# Designing a minibinder against a Campylobacterales HicB-like antitoxin

The surface this binder covers combines exposed strands, a neighbouring helix and flanking loops, with a hydrophobic middle and a mostly acidic rim. It belongs to a HicB-like antitoxin domain-containing protein from Campylobacterales.

Target sequence: MKKNLDYYMNLDYEIIVKKVKPEDGAGWFAYYKDFKGVMGDGESADEALQSAQEAFKAFVTVMLESKESIAEPNEADKSLRINISMPERLVKKIDDFIAPLHLTRSAFLQKVAMKEIGA

Starting binder, 88 residues: MTPPEALYELADVAASQGILRRGSVVQIRELLADLGDFPRYSGGLPDYSLDELLERVERRRRQLPPSDPFAAKALFLAQHIRKARARQ

In silico complex, binder last:
Amino acid sequence: MKKNLDYYMNLDYEIIVKKVKPEDGAGWFAYYKDFKGVMGDGESADEALQSAQEAFKAFVTVMLESKESIAEPNEADKSLRINISMPERLVKKIDDFIAPLHLTRSAFLQKVAMKEIGA
Amino acid sequence: MTPPEALYELADVAASQGILRRGSVVQIRELLADLGDFPRYSGGLPDYSLDELLERVERRRRQLPPSDPFAAKALFLAQHIRKARARQ
Repeated sequence: MKKNLDYYMNLDYEIIVKKVKPEDGAGWFAYYKDFKGVMGDGESADEALQSAQEAFKAFVTVMLESKESIAEPNEADKSLRINISMPERLVKKIDDFIAPLHLTRSAFLQKVAMKEIGA
Repeated sequence: MTPPEALYELADVAASQGILRRGSVVQIRELLADLGDFPRYSGGLPDYSLDELLERVERRRRQLPPSDPFAAKALFLAQHIRKARARQ
């Protein structure tokens, strides 16, 4: 199956929609749980959701043009929590490597695993 | 100035010019807070035209890997700037 823009736009990604507190400027904000930075806003929950989906469309377009792999919600689709042991020195090296990339450990490990397995 | 630092400033500029909601700036900072602690700018913010603001956002986006959360933030900013430009 060719994984084009329509493919990713129809996957069941988790989108968080929240009402912004009045002291923080009010309004509505939405973001994709799996992609930090992919977000939207608006005067209503529906508007914020649509804004986030537009941002996601732009994000997927750029990622596909760059031939970057895009994490899918179907893998451990329900965010399976796992415990792993790693040497402390390795964890530090990972943290130093991902800091300028602005990735979480989880996002980094998923990206590397998907790249290695060909997903 | 690093691309993330520049993009925080550009978001503040967008908010000061009515292009981006202040609440959205706060939420963006909270969402990305665990990626680094960047100082808030004080004093006068630059007054860019919409074209110049868009160019600066896009330039910083291109300096980052497309998977970088700050590159995605830049796409969000660019969308708002383009919408503002279309209303002129």

Binder helix 2 lies across target Asp24, Phe29 and Met39, while helix 4 covers target Gly37 through Asp41 and the helix bearing target Glu54 and Phe59. All structures and effects on binding here come from computation rather than experiment. Each round starts from the parent, the best design so far.

## Round 1: V26I and K73Y

Together, V26I and K73Y are predicted to boost binding. In helix 2, Ile26 rests on target Asp24 as valine does. In helix 4, Tyr73 keeps lysine's contact with target Met39 and adds a backbone-to-backbone hydrogen bond with target Gly37. An aromatic ring plausibly suits methionine, but this round cannot separate the edits. Both carry forward.

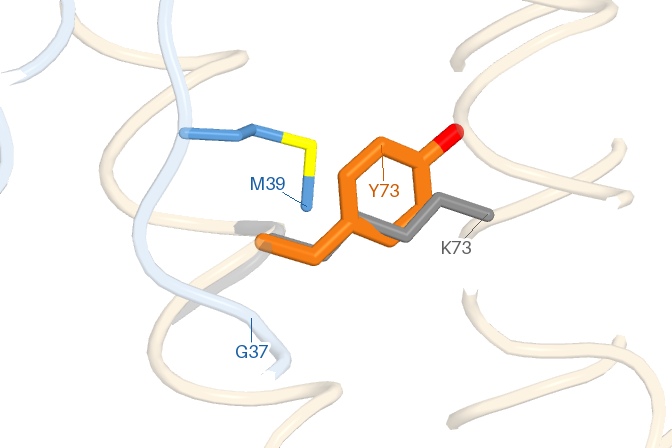
K73Y beside target Gly37 and Met39, with the old side chain gray, the new one orange and target residues blue. Dashes in these pictures mark polar contacts in a single prediction; the text counts only contacts that most of the models share.

## Round 2: G23R

G23R scores level with the parent and is not kept. Gly23 in helix 2 makes a backbone hydrogen bond with target Asp24. Arginine trades this for a salt bridge to target Glu43 and bonds to the backbone of target Ala26 and Gly42, while Tyr73 loses its hydrogen bond. The gains and losses may cancel.

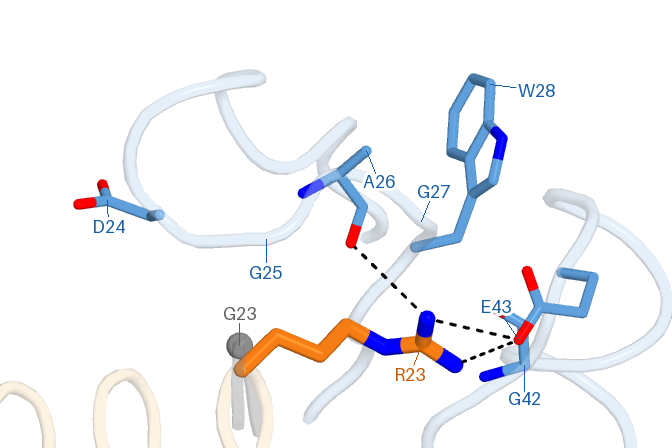
G23R with target Asp24, Ala26, Gly42 and Glu43.

## Round 3: F38E

F38E leaves predicted affinity about the same. Neither side chain at this loop position makes lasting contact with the target, although binder Pro69 slips off target Lys36. The parent stands.

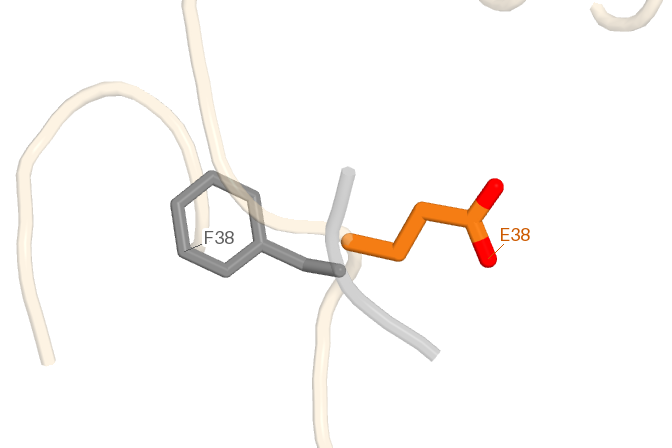
F38E, with no target residue near enough to draw.

## Round 4: R22T

R22T is comparable to the parent by the score, so arginine stays. In helix 2, Arg22 hydrogen-bonds to the backbone of target Glu23, whereas threonine only grazes target Asp24. That bond seems to contribute little.

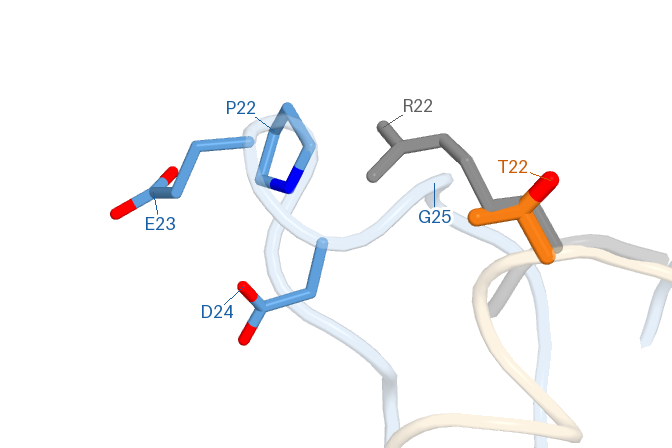
R22T beside the target loop from Pro22 to Gly25.

## Round 5: A72P

A72P scores below the parent and is dropped. Ala72 in helix 4 sits against target Gly37. Proline also reaches target Val38 and Phe59, but binder Leu75 loses target Phe59 and Val62. Proline may distort the helix or crowd its neighbour away.

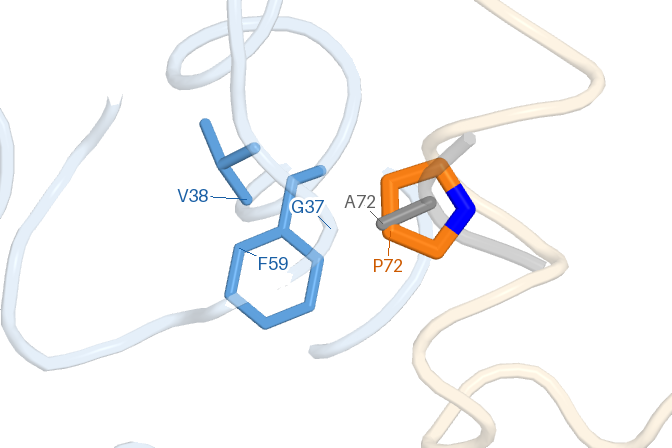
A72P against target Gly37, Val38 and Phe59.

## Round 6: R61D

With R61D, predicted affinity is lower, so the parent stays. Arg61 in helix 3 only brushes target Val62, and aspartate makes no stable contact. Tyr73 loses its hydrogen bond, and Leu75 leaves target Phe59. Swapping positive for negative charge near an acidic target may be the cost.

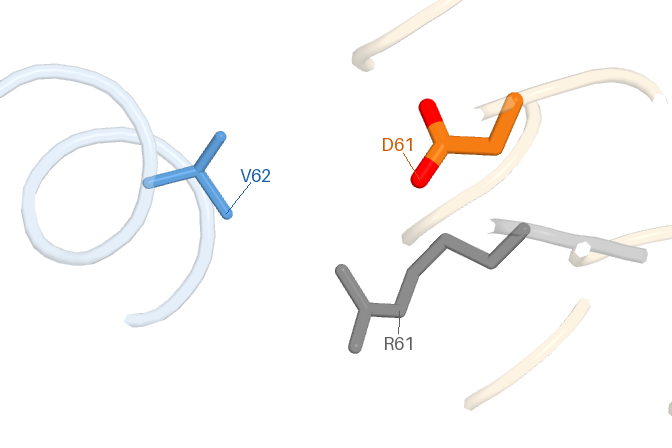
R61D near target Val62.

## Round 7: L32W

L32W is predicted to diminish binding and is discarded. Leu32 in helix 2 touches target Lys36, and tryptophan extends to target Gly37 and Met39. These are Tyr73's partners, and its hydrogen bond disappears, suggesting that the large ring intrudes on occupied space.

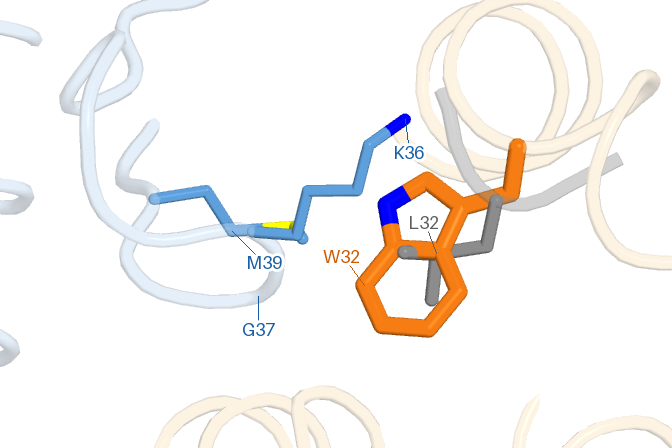
L32W with target Lys36, Gly37 and Met39.

## Round 8: A72W

A72W is inferior by the score, so alanine remains. Beyond alanine's contact with target Gly37, tryptophan reaches target Phe35, Val38 and Phe59. However, Tyr73 loses its hydrogen bond and Leu75 again leaves target Phe59. As with proline, a larger residue seems to gain contacts at its neighbours' expense.

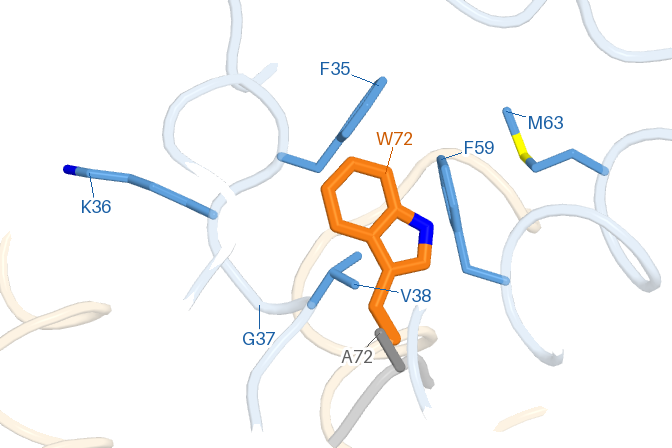
A72W among target Phe35, Gly37, Val38 and Phe59.

## Round 9: I26V

The reversion I26V scores about the same as the parent, which keeps Ile26. Either branched side chain rests on target Asp24. Since undoing this edit makes little difference, K73Y probably accounts for the gain in round 1.

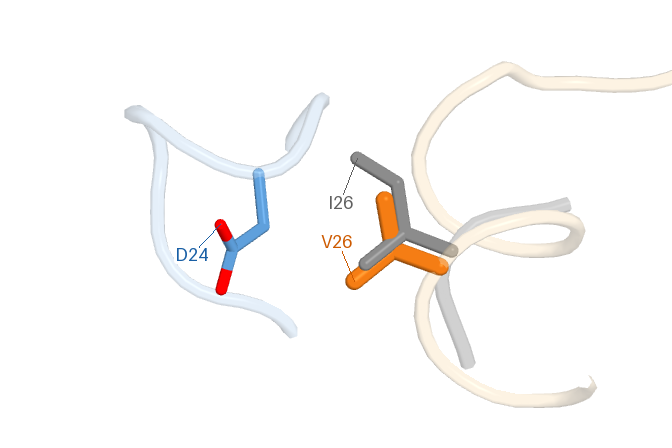
I26V beside target Asp24.

## Round 10: A72M and Q79N

A72M with Q79N scores far below the parent, and neither is kept. Met72 adds target Val38 and Phe59, while Leu75 loses target Phe59 and Val62 and Tyr73 loses its bond. Further along helix 4, Gln79 hydrogen-bonds to the backbone of target Glu54, which the shorter asparagine hardly reaches. Crowding and lost reach could both matter, but their shares are unknown.

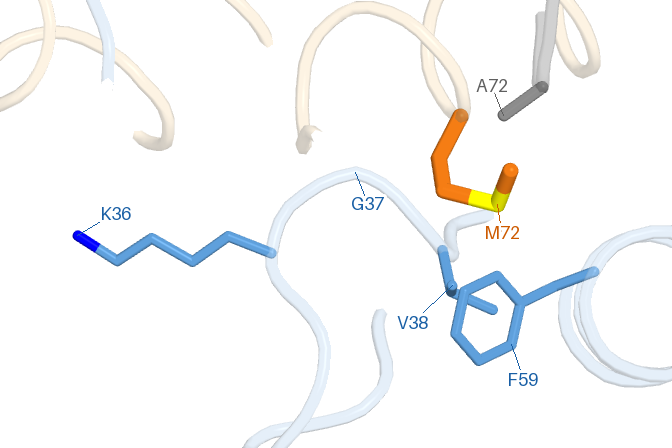
A72M with target Lys36, Gly37, Val38 and Phe59.

## Round 11: L31I

Predicted affinity is essentially unchanged by L31I, and leucine stays. In helix 2, isoleucine retains target Phe29 and Tyr31 and adds packing and a backbone hydrogen bond to target Lys36. Losses elsewhere, including Gly23's bond to target Asp24, may offset this.

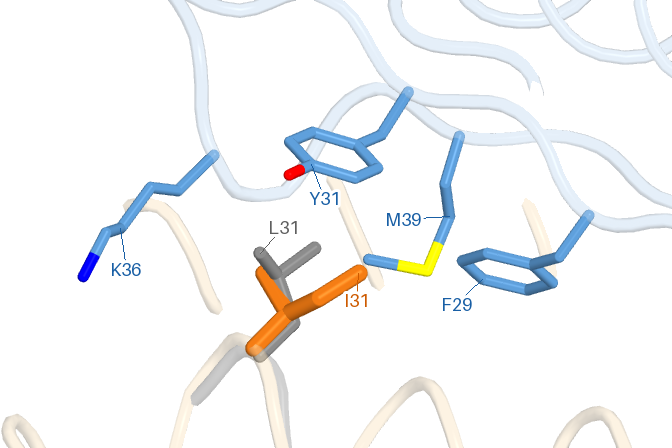
L31I near target Phe29, Tyr31, Lys36 and Met39.

## Round 12: D37I

D37I is superior by the score and joins the parent. Neither residue at this loop position steadily touches the target, so contacts do not explain the gain. Removing a negative charge might help against an acidic partner.

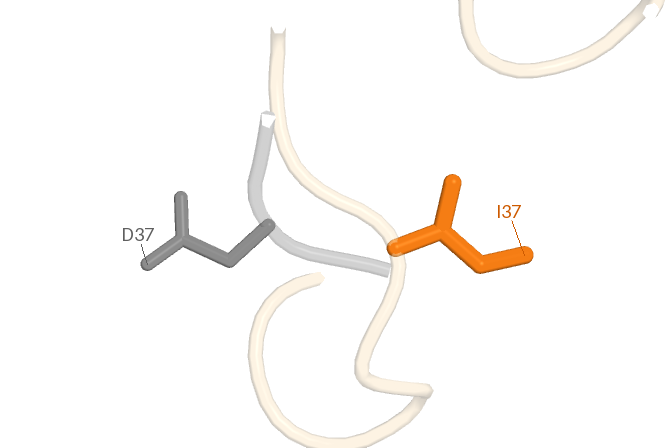
D37I, with the old binder laid onto the new pose and no target residue close enough to draw.

## Round 13: F38E

F38E, now next to Ile37, scores above the parent and carries forward. The position still has no lasting target contact. Elsewhere, Gln27 shifts from target Lys18 and Val20 to target Met39, and Ala72 gains target Phe59. The mechanism is unclear, but the contrast with round 3 suggests that the effect depends on the neighbouring residue.

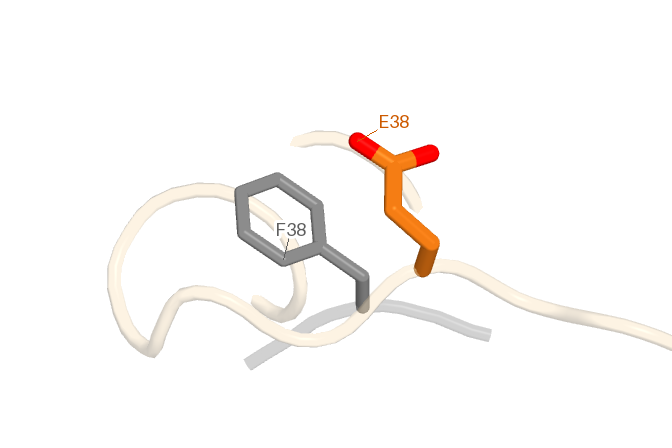
F38E, with no target residue within drawing range.

## Round 14: S24H

S24H is predicted to diminish binding sharply and is rejected. Ser24 in helix 2 hydrogen-bonds to target Asp41, whereas histidine merely leans on it, and binder Arg21 loses its packing there. A small hydroxyl probably fits where a ring cannot bond.

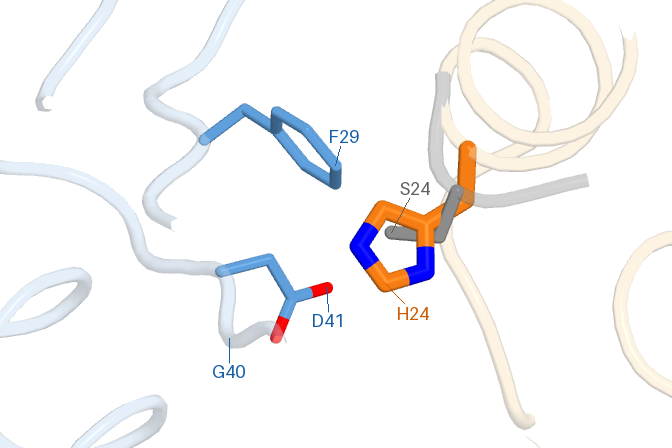
S24H with target Phe29, Gly40 and Asp41.

## Round 15: D34F

Predicted affinity is far lower with D34F, so aspartate stays. Asp34 in helix 2 forms a salt bridge with target Lys36, and phenylalanine finds no steady partner. That charge pair appears important, even on a largely acidic target.

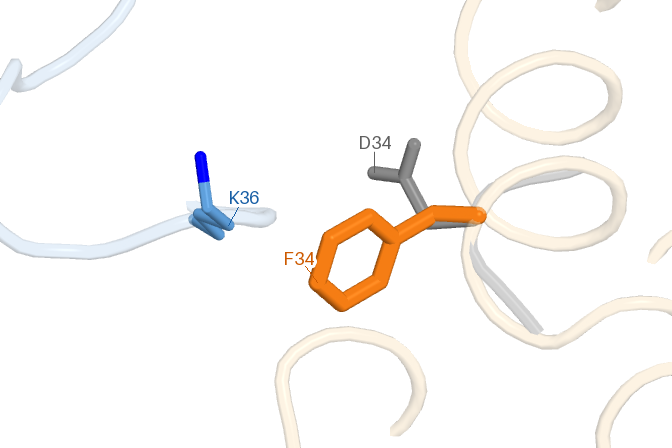
D34F beside target Lys36.

## Round 16: Q27R and R61E

Q27R plus R61E is far inferior by the score, and both are dropped. Gln27 in helix 2 lies on target Phe29 and Met39, while arginine keeps only the former. Glu61, like Arg61, just skims target Val62. Arginine may suit the hydrophobic patch poorly, and the charge reversal echoes round 6, but neither edit is isolated.

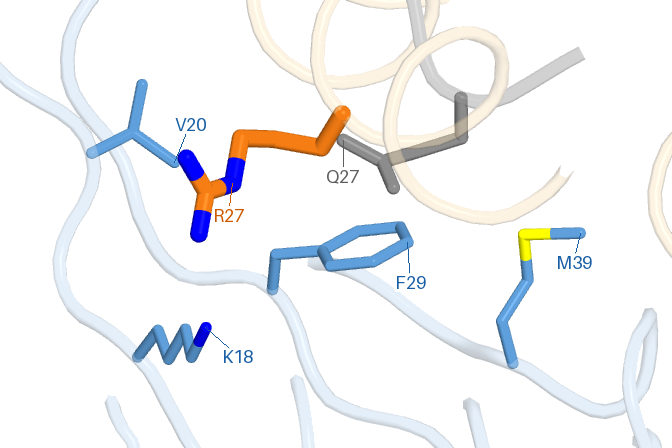
Q27R among target Lys18, Val20, Phe29 and Met39.

## Round 17: S24N

S24N scores below the parent and is not adopted. Asparagine keeps the hydrogen bond to target Asp41 and adds packing, so contacts alone do not explain the decline. Together with histidine's larger penalty, this suggests that both small size and hydrogen bonding matter.

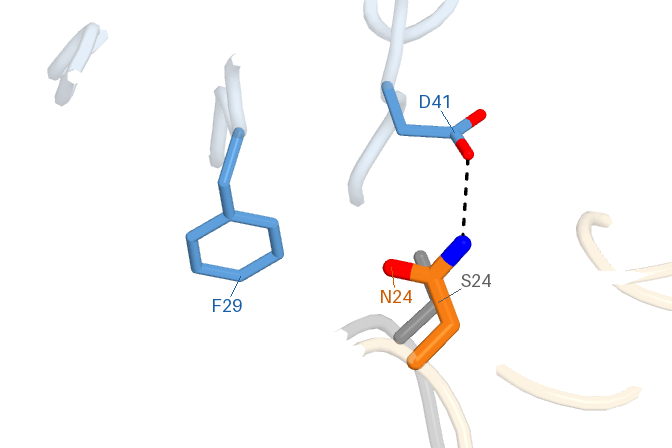
S24N beside target Phe29 and Asp41.

## The final design

The best design comes from round 13. It carries V26I, D37I, F38E and K73Y, scores far above the start, and has a confidently predicted interface.

Final sequence: MTPPEALYELADVAASQGILRRGSVIQIRELLADLGIEPRYSGGLPDYSLDELLERVERRRRQLPPSDPFAAYALFLAQHIRKARARQ

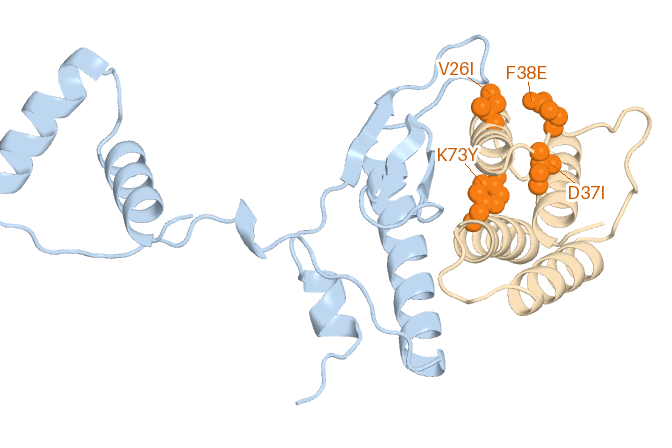
The final complex, with the target pale blue, the binder pale orange and side chains that differ from the start as orange spheres.

## What this target wants from a binder

The predictions favor a hydrophobic face on binder helix 4: Tyr73 and Phe76 on target Met39, and Leu75 on target Ala58, Phe59 and Val62. Small Ala72 appears to leave room for this packing.

Around it, they favor matched polar partners. Ser24 and His80 hydrogen-bond to target Asp41, Asp34 pairs with target Lys36, Arg21 pairs with target Asp41 and Glu43, and Gln79 and Lys83 engage target Glu54. Of these, only positions 24 and 34 are tested individually. Away from the interface, Ile37 with Glu38 is favored for unclear reasons.

The predictions argue against enlarging binder positions 24, 32 or 72, replacing Asp34 with a hydrophobic ring, or making position 61 acidic. On this surface, extra bulk that disturbs a neighbour's contacts tends to bring no predicted benefit.